How does a small helical protein grip a surface where greasy side chains lie among charged ones? That is the problem posed by this largely helical site on FlaR, a DNA topology modulation protein from Bacillales. Our binder is an 83-residue miniprotein. All structures and binding changes here come from a computer model's assessment of each variant's interface, not from measurement.

Target sequence: MNKIHIIGSVGSGKTTLARELSAILNLPHIELDNVSWERRTSGDRRRTEEECAALLHTLVQSDQWIIEGVHTKEWVDTSFRNADLIIFLDTANHARLFRIMRRYLLQKLKIESSNYKPTKEILFNMFKWNKHFEDVAKPEFFKKYAPLQDKILIVKNKRSVDEYKQSLSAK

Starting binder: MSEKEKPRKELLEMIDPAAKEQGDHFPEFVEMIMDFFGEYKDKIDLKFKKLLLDFLLKKAAERGSLNGDFMKKFEEFYKKLFA

Predicted complex (target, then binder):
């Protein structure tokens, strides 16, 4: 198990799981947000779909990776097809919305530090992206990748995540 | 609006849209909000605690969720918030 793709909506816990599996399996962690966005000191630039496809195609040539993100567009296809395992974090919508809200509340109460102001516009965008994921991206993903179902692990809750992680440590 | 009241109002304004998105999971969402503010009760002042309690009752009433299970959890929250 050397090539894992983790997919889930905002607030699903995908980045946390990716970091944990990266440590357990000794695999490099690649965030799709760093493929979709070029990180620059002058300000982040959004890559075109052609640029994203080319970069991701190069990244999946490695034998060893954990790729995680919310993205399901055509340029991500090469990662899904090359993965040994696809983990779909299908956590409950209310839990995801709460996790998004919790982070906002922690920043507003100054319990977590932040270099920028959390705004209601950012929060509303996260809710909109989460709804679009549930209504559009998720059903389209399972329709398109039905032939890959044997390598898709659907995870609905923290217990299922913990059981999977424990199974890796027990071998 | 005073500097203290502006942050309180912003917090409630952000909870309300999230509550509306919950559908049948509204009771679970409200319970998680109660757990959060129970944990961080020392980071919020008395005026906000009162506003939060009124807000939660209002939202539960609007959703038809003022039942025995909700009220039991709400009373536990009240005790925790002021303990």
């Amino acid at each position: 198990m050397n090539k894992i793709h983790i997919i889930g909506s905002v607030g699903s816990g995908k980045t946390t799981l990716a970091r944990e599996l990266s440590a357990i399996l000794n695999l490099p962690h690649i965030e799709l947000d760093n493929v979709s966005w070029e990180r620059r000191t002058s300000g982040d630039r959004r890559r075109t779909e052609e640029e994203c496809a080319a970069l991701l195609h190069t990244l999946v040539q490695s034998d060893q990776w954990i790729i995680e993100g919310v993205h399901t567009k055509e340029w991500v296809d090469t990662s899904f097809r090359n993965a040994d395992l696809i983990i779909f974090l299908d956590t409950a919508n209310h839990a995801r919305l709460f996790r998004i809200m919790r982070r906002y509340l922690l920043q507003k109460l100054k319990i977590e530090s932040s270099n920028y102001k959390p705004t209601k516009e950012i929060l509303f965008n996260m809710f909109k992206w989460n709804k679009h994921f549930e209504d559009v991206a998720k059903p389209e993903f399972f329709k398109k990748y039905a032939p890959l179902q044997d390598k898709i692990l659907i995870v609905k809750n923290k217990r299922s995540v913990d059981e999977y992680k424990q199974s890796l440590s027990a071998k | 609006m005073s500097e203290k009241e502006k942050p309180r109002k912003e917090l409630l304004e952000m909870i309300d849209p999230a509550a509306k998105e919950q559908g049948d999971h509204f009771p679970e969402f409200v319970e998680m909000i109660m757990d959060f503010f129970g944990e961080y009760k020392d980071k919020i002042d008395l005026k906000f605690k009162k506003l939060l309690l009124d807000f939660l009752l209002k939202k539960a009433a609007e959703r038809g969720s003022l039942n025995g299970d909700f009220m039991k959890k709400f009373e536990e929250f009240y005790k925790k918030l002021f303990a």

Round one changes phenylalanine 36 to aspartate in the binder's second helix, where the ring rests against target Arg102, Leu105, Leu106 and Leu109. For this variant, predicted affinity falls relative to the start, which remains the current lead. No reliable docked arrangement emerges, plausibly because a carboxylate is costly to bury among leucines.

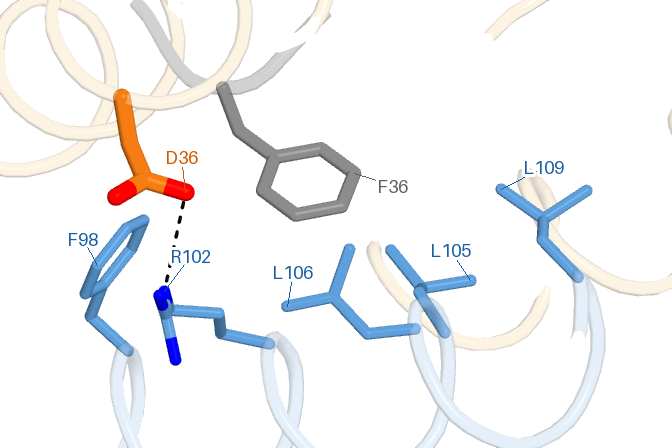
Phenylalanine 36 (gray) to aspartate (orange), with target Phe98, Arg102, Leu105, Leu106 and Leu109 in blue. Throughout, dashed lines are the polar contacts of just the one model drawn; the text counts only contacts that most of the models share.

Round two changes methionine 14 to arginine in the first helix, where methionine touches target Met101, Tyr104, Lys120 and Leu123. Relative to the current lead, this weakens the predicted association. The binder's placement becomes uncertain, perhaps because a long cationic side chain suits neither the nonpolar neighbours nor the lysine.

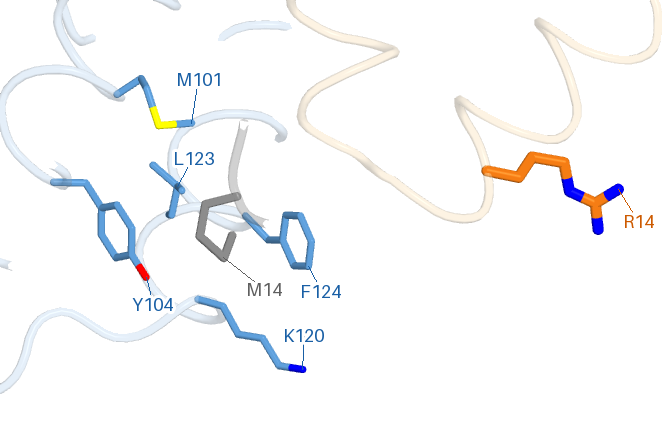
Methionine 14 to arginine, overlaid on the earlier pose beside target Met101, Tyr104, Lys120 and Leu123.

Round three changes proline 17 to phenylalanine, at a first-helix position touching target Phe124. With this replacement, predicted binding improves greatly, and the variant becomes the current lead. The ring reaches both Phe124 and Phe127 of the target. Elsewhere, binder Ala18 gains target Met101, while binder Gln22 and Glu28 meet target Phe98. Aromatic packing probably helps, as may removing proline, which cannot donate a helical hydrogen bond.

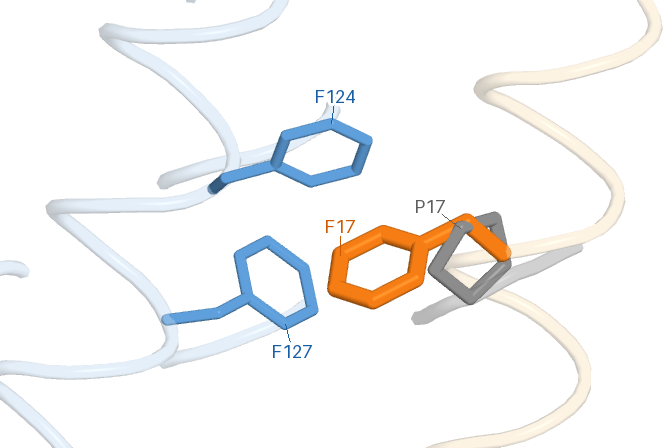
Proline 17 to phenylalanine, with target Phe124 and Phe127.

Round four changes phenylalanine 17 to tyrosine, against that same aromatic pair. The variant's predicted affinity stays about level with the current lead, and phenylalanine is retained. Tyrosine keeps both partners, suggesting that the ring does the work and the hydroxyl adds little.

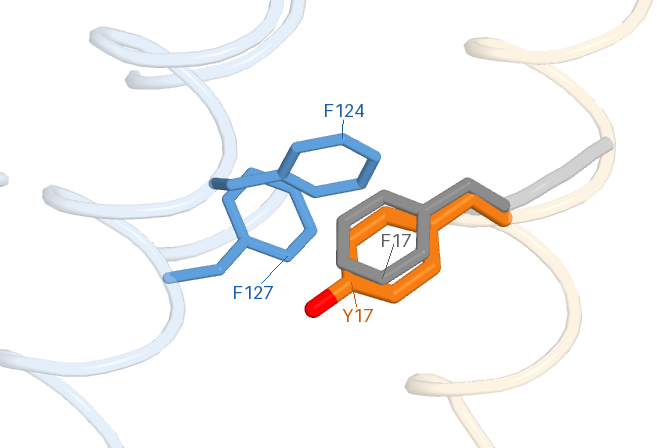
Phenylalanine 17 to tyrosine, with target Phe124 and Phe127.

Round five changes methionine 14 to leucine. In the current lead, the methionine lies against target Tyr104, Lys120, Leu123 and Phe124. For the leucine variant, predicted affinity falls. Target Phe124 drops out of these contacts, so the shorter, branched chain may fit less well.

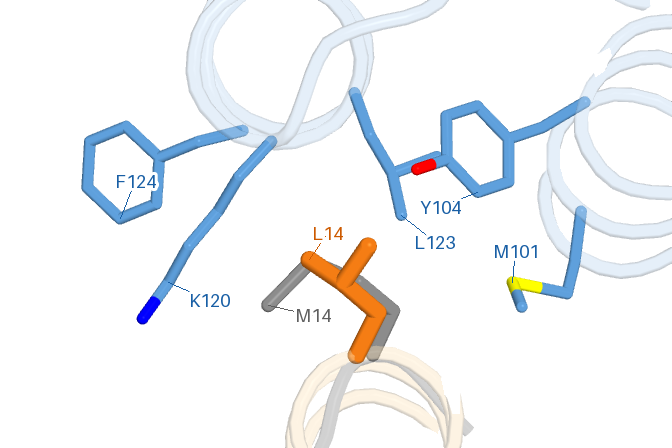
Methionine 14 to leucine, with target Tyr104, Lys120, Leu123 and Phe124.

Round six changes methionine 14 to isoleucine, among the same neighbours. Relative to the current lead, the modelled association is essentially unaltered, and methionine stays. Isoleucine also loses target Phe124 but picks up target Met101, which binder Ile15 releases. That exchange may explain why it fares differently from its isomer leucine.

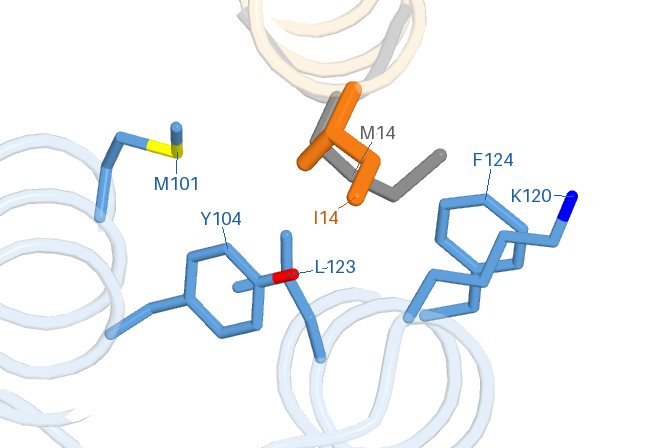
Methionine 14 to isoleucine, with target Met101, Tyr104, Lys120 and Leu123.

Round seven changes methionine 32 to glutamine, at a second-helix position touching target Met101. With glutamine, predicted binding improves, and the replacement is carried forward. Binder Gln32 settles against target Phe98, which binder Gln22 and Glu28 leave. Gln22 instead meets target His94 and hydrogen bonds to its backbone, so the benefit may be partly indirect.

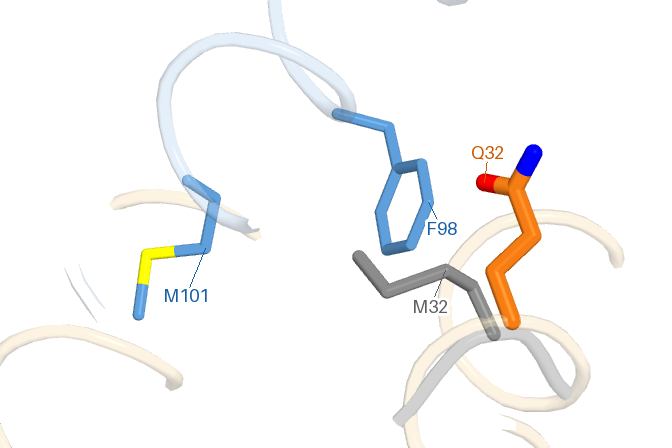
Methionine 32 to glutamine, with target Phe98 and Met101.

Round eight combines glutamate 28 to lysine, phenylalanine 36 to asparagine and tyrosine 40 to threonine. The glutamate hydrogen bonds to target His94, the phenylalanine covers the target's leucine patch, and the tyrosine touches target Leu106 and Ile111. The variant's affinity is expected to sink far below the current lead. The model finds no dependable placement. Losing both rings from a hydrophobic surface is a likely cause, though the replacements cannot be judged separately.

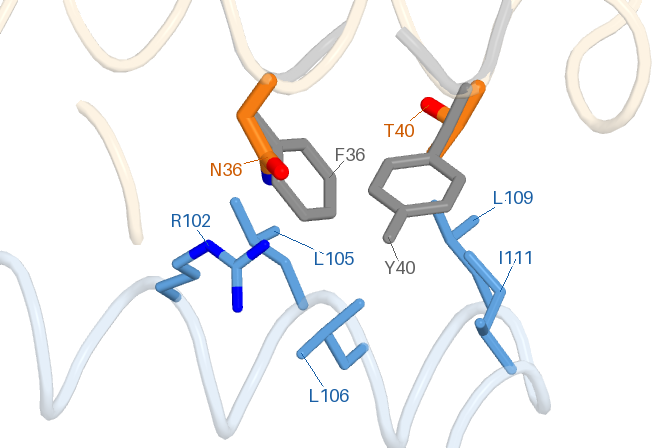
Phenylalanine 36 to asparagine and tyrosine 40 to threonine, overlaid on the earlier pose beside target Leu105, Leu106, Leu109 and Ile111.

Round nine combines methionine 14 to isoleucine, phenylalanine 17 to tyrosine and phenylalanine 36 to tyrosine. The old residues face the target's Tyr104 region, aromatic pair and leucine patch, respectively. For this variant, predicted affinity falls steeply, and no trustworthy arrangement remains. The first two replacements were each tolerated in an earlier lead, so suspicion falls on a hydroxyl among the leucines, although the combination could be responsible.

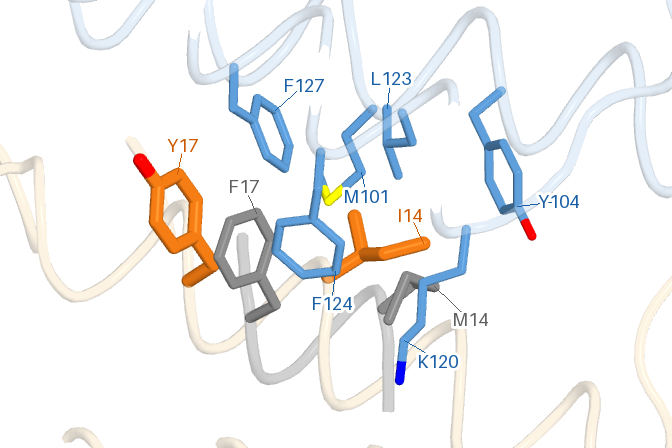
Methionine 14 to isoleucine and phenylalanine 17 to tyrosine, with target Tyr104, Leu123, Phe124 and Phe127.

Round ten changes methionine 14 to tyrosine, where methionine still touches target Tyr104, Lys120, Leu123 and Phe124. Relative to the current lead, this greatly weakens the predicted association. The ring reaches target Thr119 and hydrogen bonds to the backbone of target Lys120. However, binder Ile15 and Phe29 lose target Met101, and binder Gln22 loses its hydrogen bond. Bulk here may disturb the wider interface.

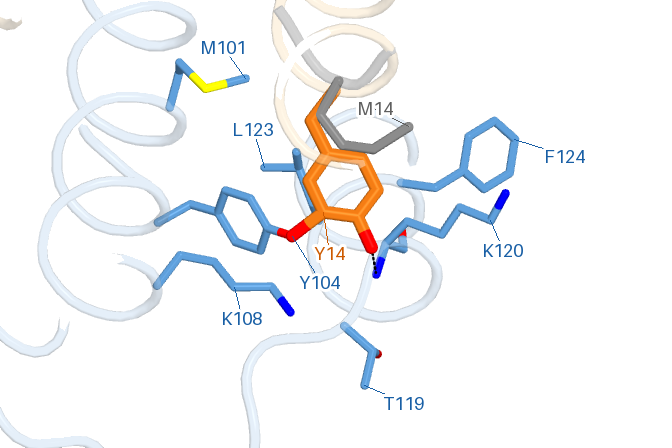
Methionine 14 to tyrosine, with target Tyr104, Thr119, Lys120 and Leu123.

Round eleven changes phenylalanine 29 to leucine, where the second helix meets target Phe98 and Met101. With leucine, predicted binding weakens sharply. It only grazes those residues, and binder Ile15 loses target Met101, although binder Ile33 gains it. Leucine seems too small to fill the ring's space.

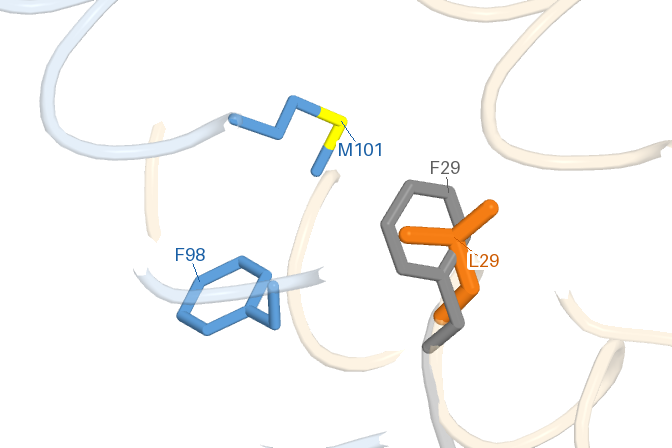
Phenylalanine 29 to leucine, with target Phe98 and Met101.

Round twelve combines phenylalanine 37 to tyrosine, glutamate 39 to arginine and tyrosine 40 to phenylalanine. In that order, the old residues touch target Leu105, skim target Arg102, and cover target Leu106 and Ile111. The variant's computed affinity sinks far below the current lead. Both rings keep their partners, but binder Arg39 sits near target Arg102, and binder Phe29 loses target Met101. Charge repulsion is a plausible contributor, though it is not tested alone.

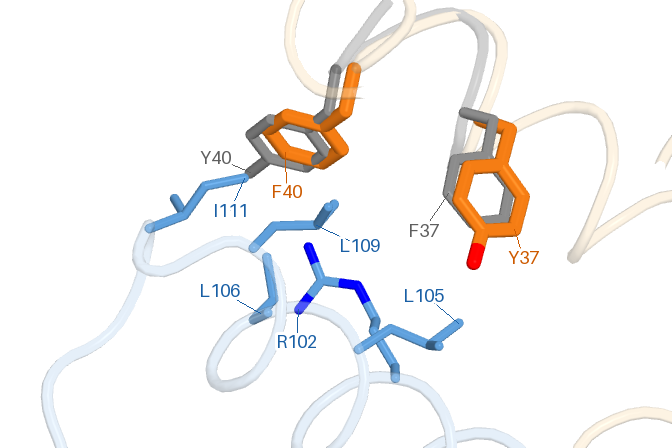
Tyrosine 40 to phenylalanine and phenylalanine 37 to tyrosine, with target Arg102, Leu105, Leu106 and Ile111.

Round thirteen combines methionine 14 to serine, glutamate 28 to lysine and tyrosine 40 to phenylalanine. On the target, the methionine contacts the Tyr104 region, the glutamate His94, and the tyrosine Leu106 and Ile111. For this variant, predicted affinity rises, making it the current lead. Binder Ser14 hydrogen bonds to target Tyr104, the lysine has no lasting contact, and the ring keeps its partners. Binder Glu10 gains a hydrogen bond to the backbone of target Lys120, and binder Lys43 meets target Leu109. The new polar contacts may offset lost packing, but the credit belongs to the set.

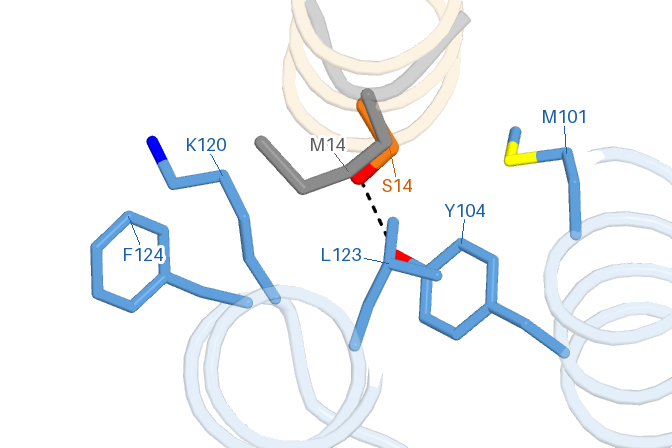
Methionine 14 to serine, with target Met101, Tyr104, Lys120 and Leu123.

Round fourteen combines phenylalanine 17 to leucine, histidine 25 to isoleucine and glutamine 32 to phenylalanine. The old ring spans target Phe124 and Phe127, the loop histidine hydrogen bonds to target His94, and the glutamine touches target Phe98. Relative to the current lead, the predicted association weakens greatly. Binder Leu17 loses target Phe127, binder Ile25 moves to target Phe98, and binder Phe32 spreads over target Phe98, Met101, Arg102 and Leu105. The binder shifts, breaking its Glu10 salt bridge to target Lys108 and its Ser14 hydrogen bond. The added packing apparently cannot repay these losses.

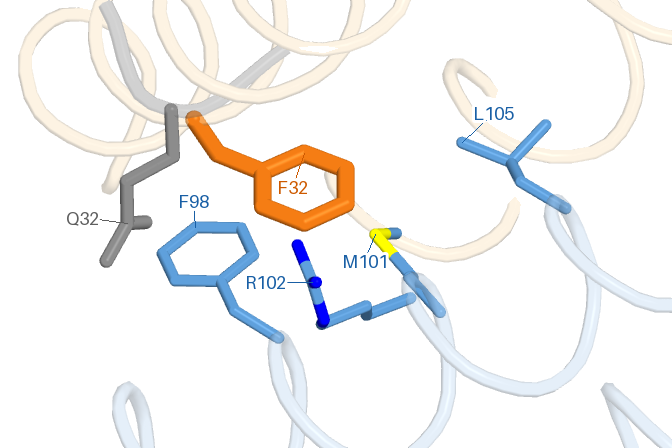
Glutamine 32 to phenylalanine, with target Phe98, Met101, Arg102 and Leu105.

Round fifteen combines serine 14 to threonine, glutamine 32 to tryptophan and phenylalanine 40 to isoleucine. On the target, the serine bonds to Tyr104, the glutamine touches Phe98, and the ring covers Leu106 and Ile111. With these replacements, predicted binding weakens sharply. Tryptophan packs broadly, but threonine lacks serine's hydrogen bond, isoleucine misses target Leu106, and binder Glu10 and Gln22 lose their bonds to the target backbone. Again, extra nonpolar contact may come at the expense of well-placed polar contacts.

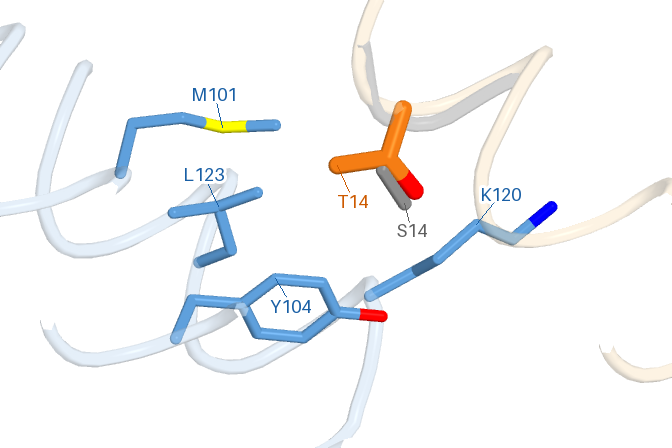
Serine 14 to threonine, with target Met101, Tyr104, Lys120 and Leu123.

The best design overall comes from round thirteen and is predicted to bind far better than the start, with a confidently modelled interface. It carries the new residues Ser14, Phe17, Lys28, Gln32 and Phe40.

Final binder: MSEKEKPRKELLESIDFAAKEQGDHFPKFVEQIMDFFGEFKDKIDLKFKKLLLDFLLKKAAERGSLNGDFMKKFEEFYKKLFA

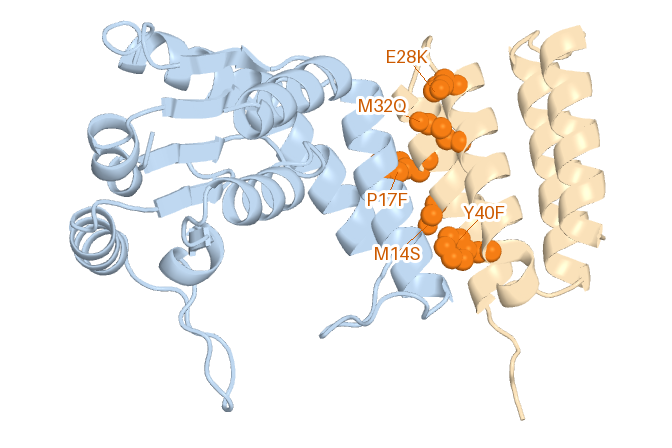
The final complex, with the target pale blue, the binder pale orange and side chains that differ from the start as orange spheres.

The predictions favor a binder that lays aromatic rings on the target's hydrophobic patches. Binder Phe17 covers target Phe124 and Phe127, binder Phe29 covers target Phe98 and Met101, and binder Phe36 and Phe40 cover the target's leucine patch and Ile111. Glutamine is preferred to methionine at binder position 32. Position 14 appears sensitive to shape, accommodating methionine, isoleucine or, alongside its companion replacements, a hydrogen-bonding serine. Around this core, the favored design has polar links from binder Glu10 to target Lys108 and Lys120, and from binder Gln22 and His25 to target His94.

On the binder, the predictions argue against aspartate at 36, leucine at 29, and arginine, leucine or tyrosine at 14. More tentatively, since the evidence comes from combined replacements, they disfavor other polar groups at 36, large rings at 32, smaller side chains at 40, and a positive charge at 39 facing target Arg102.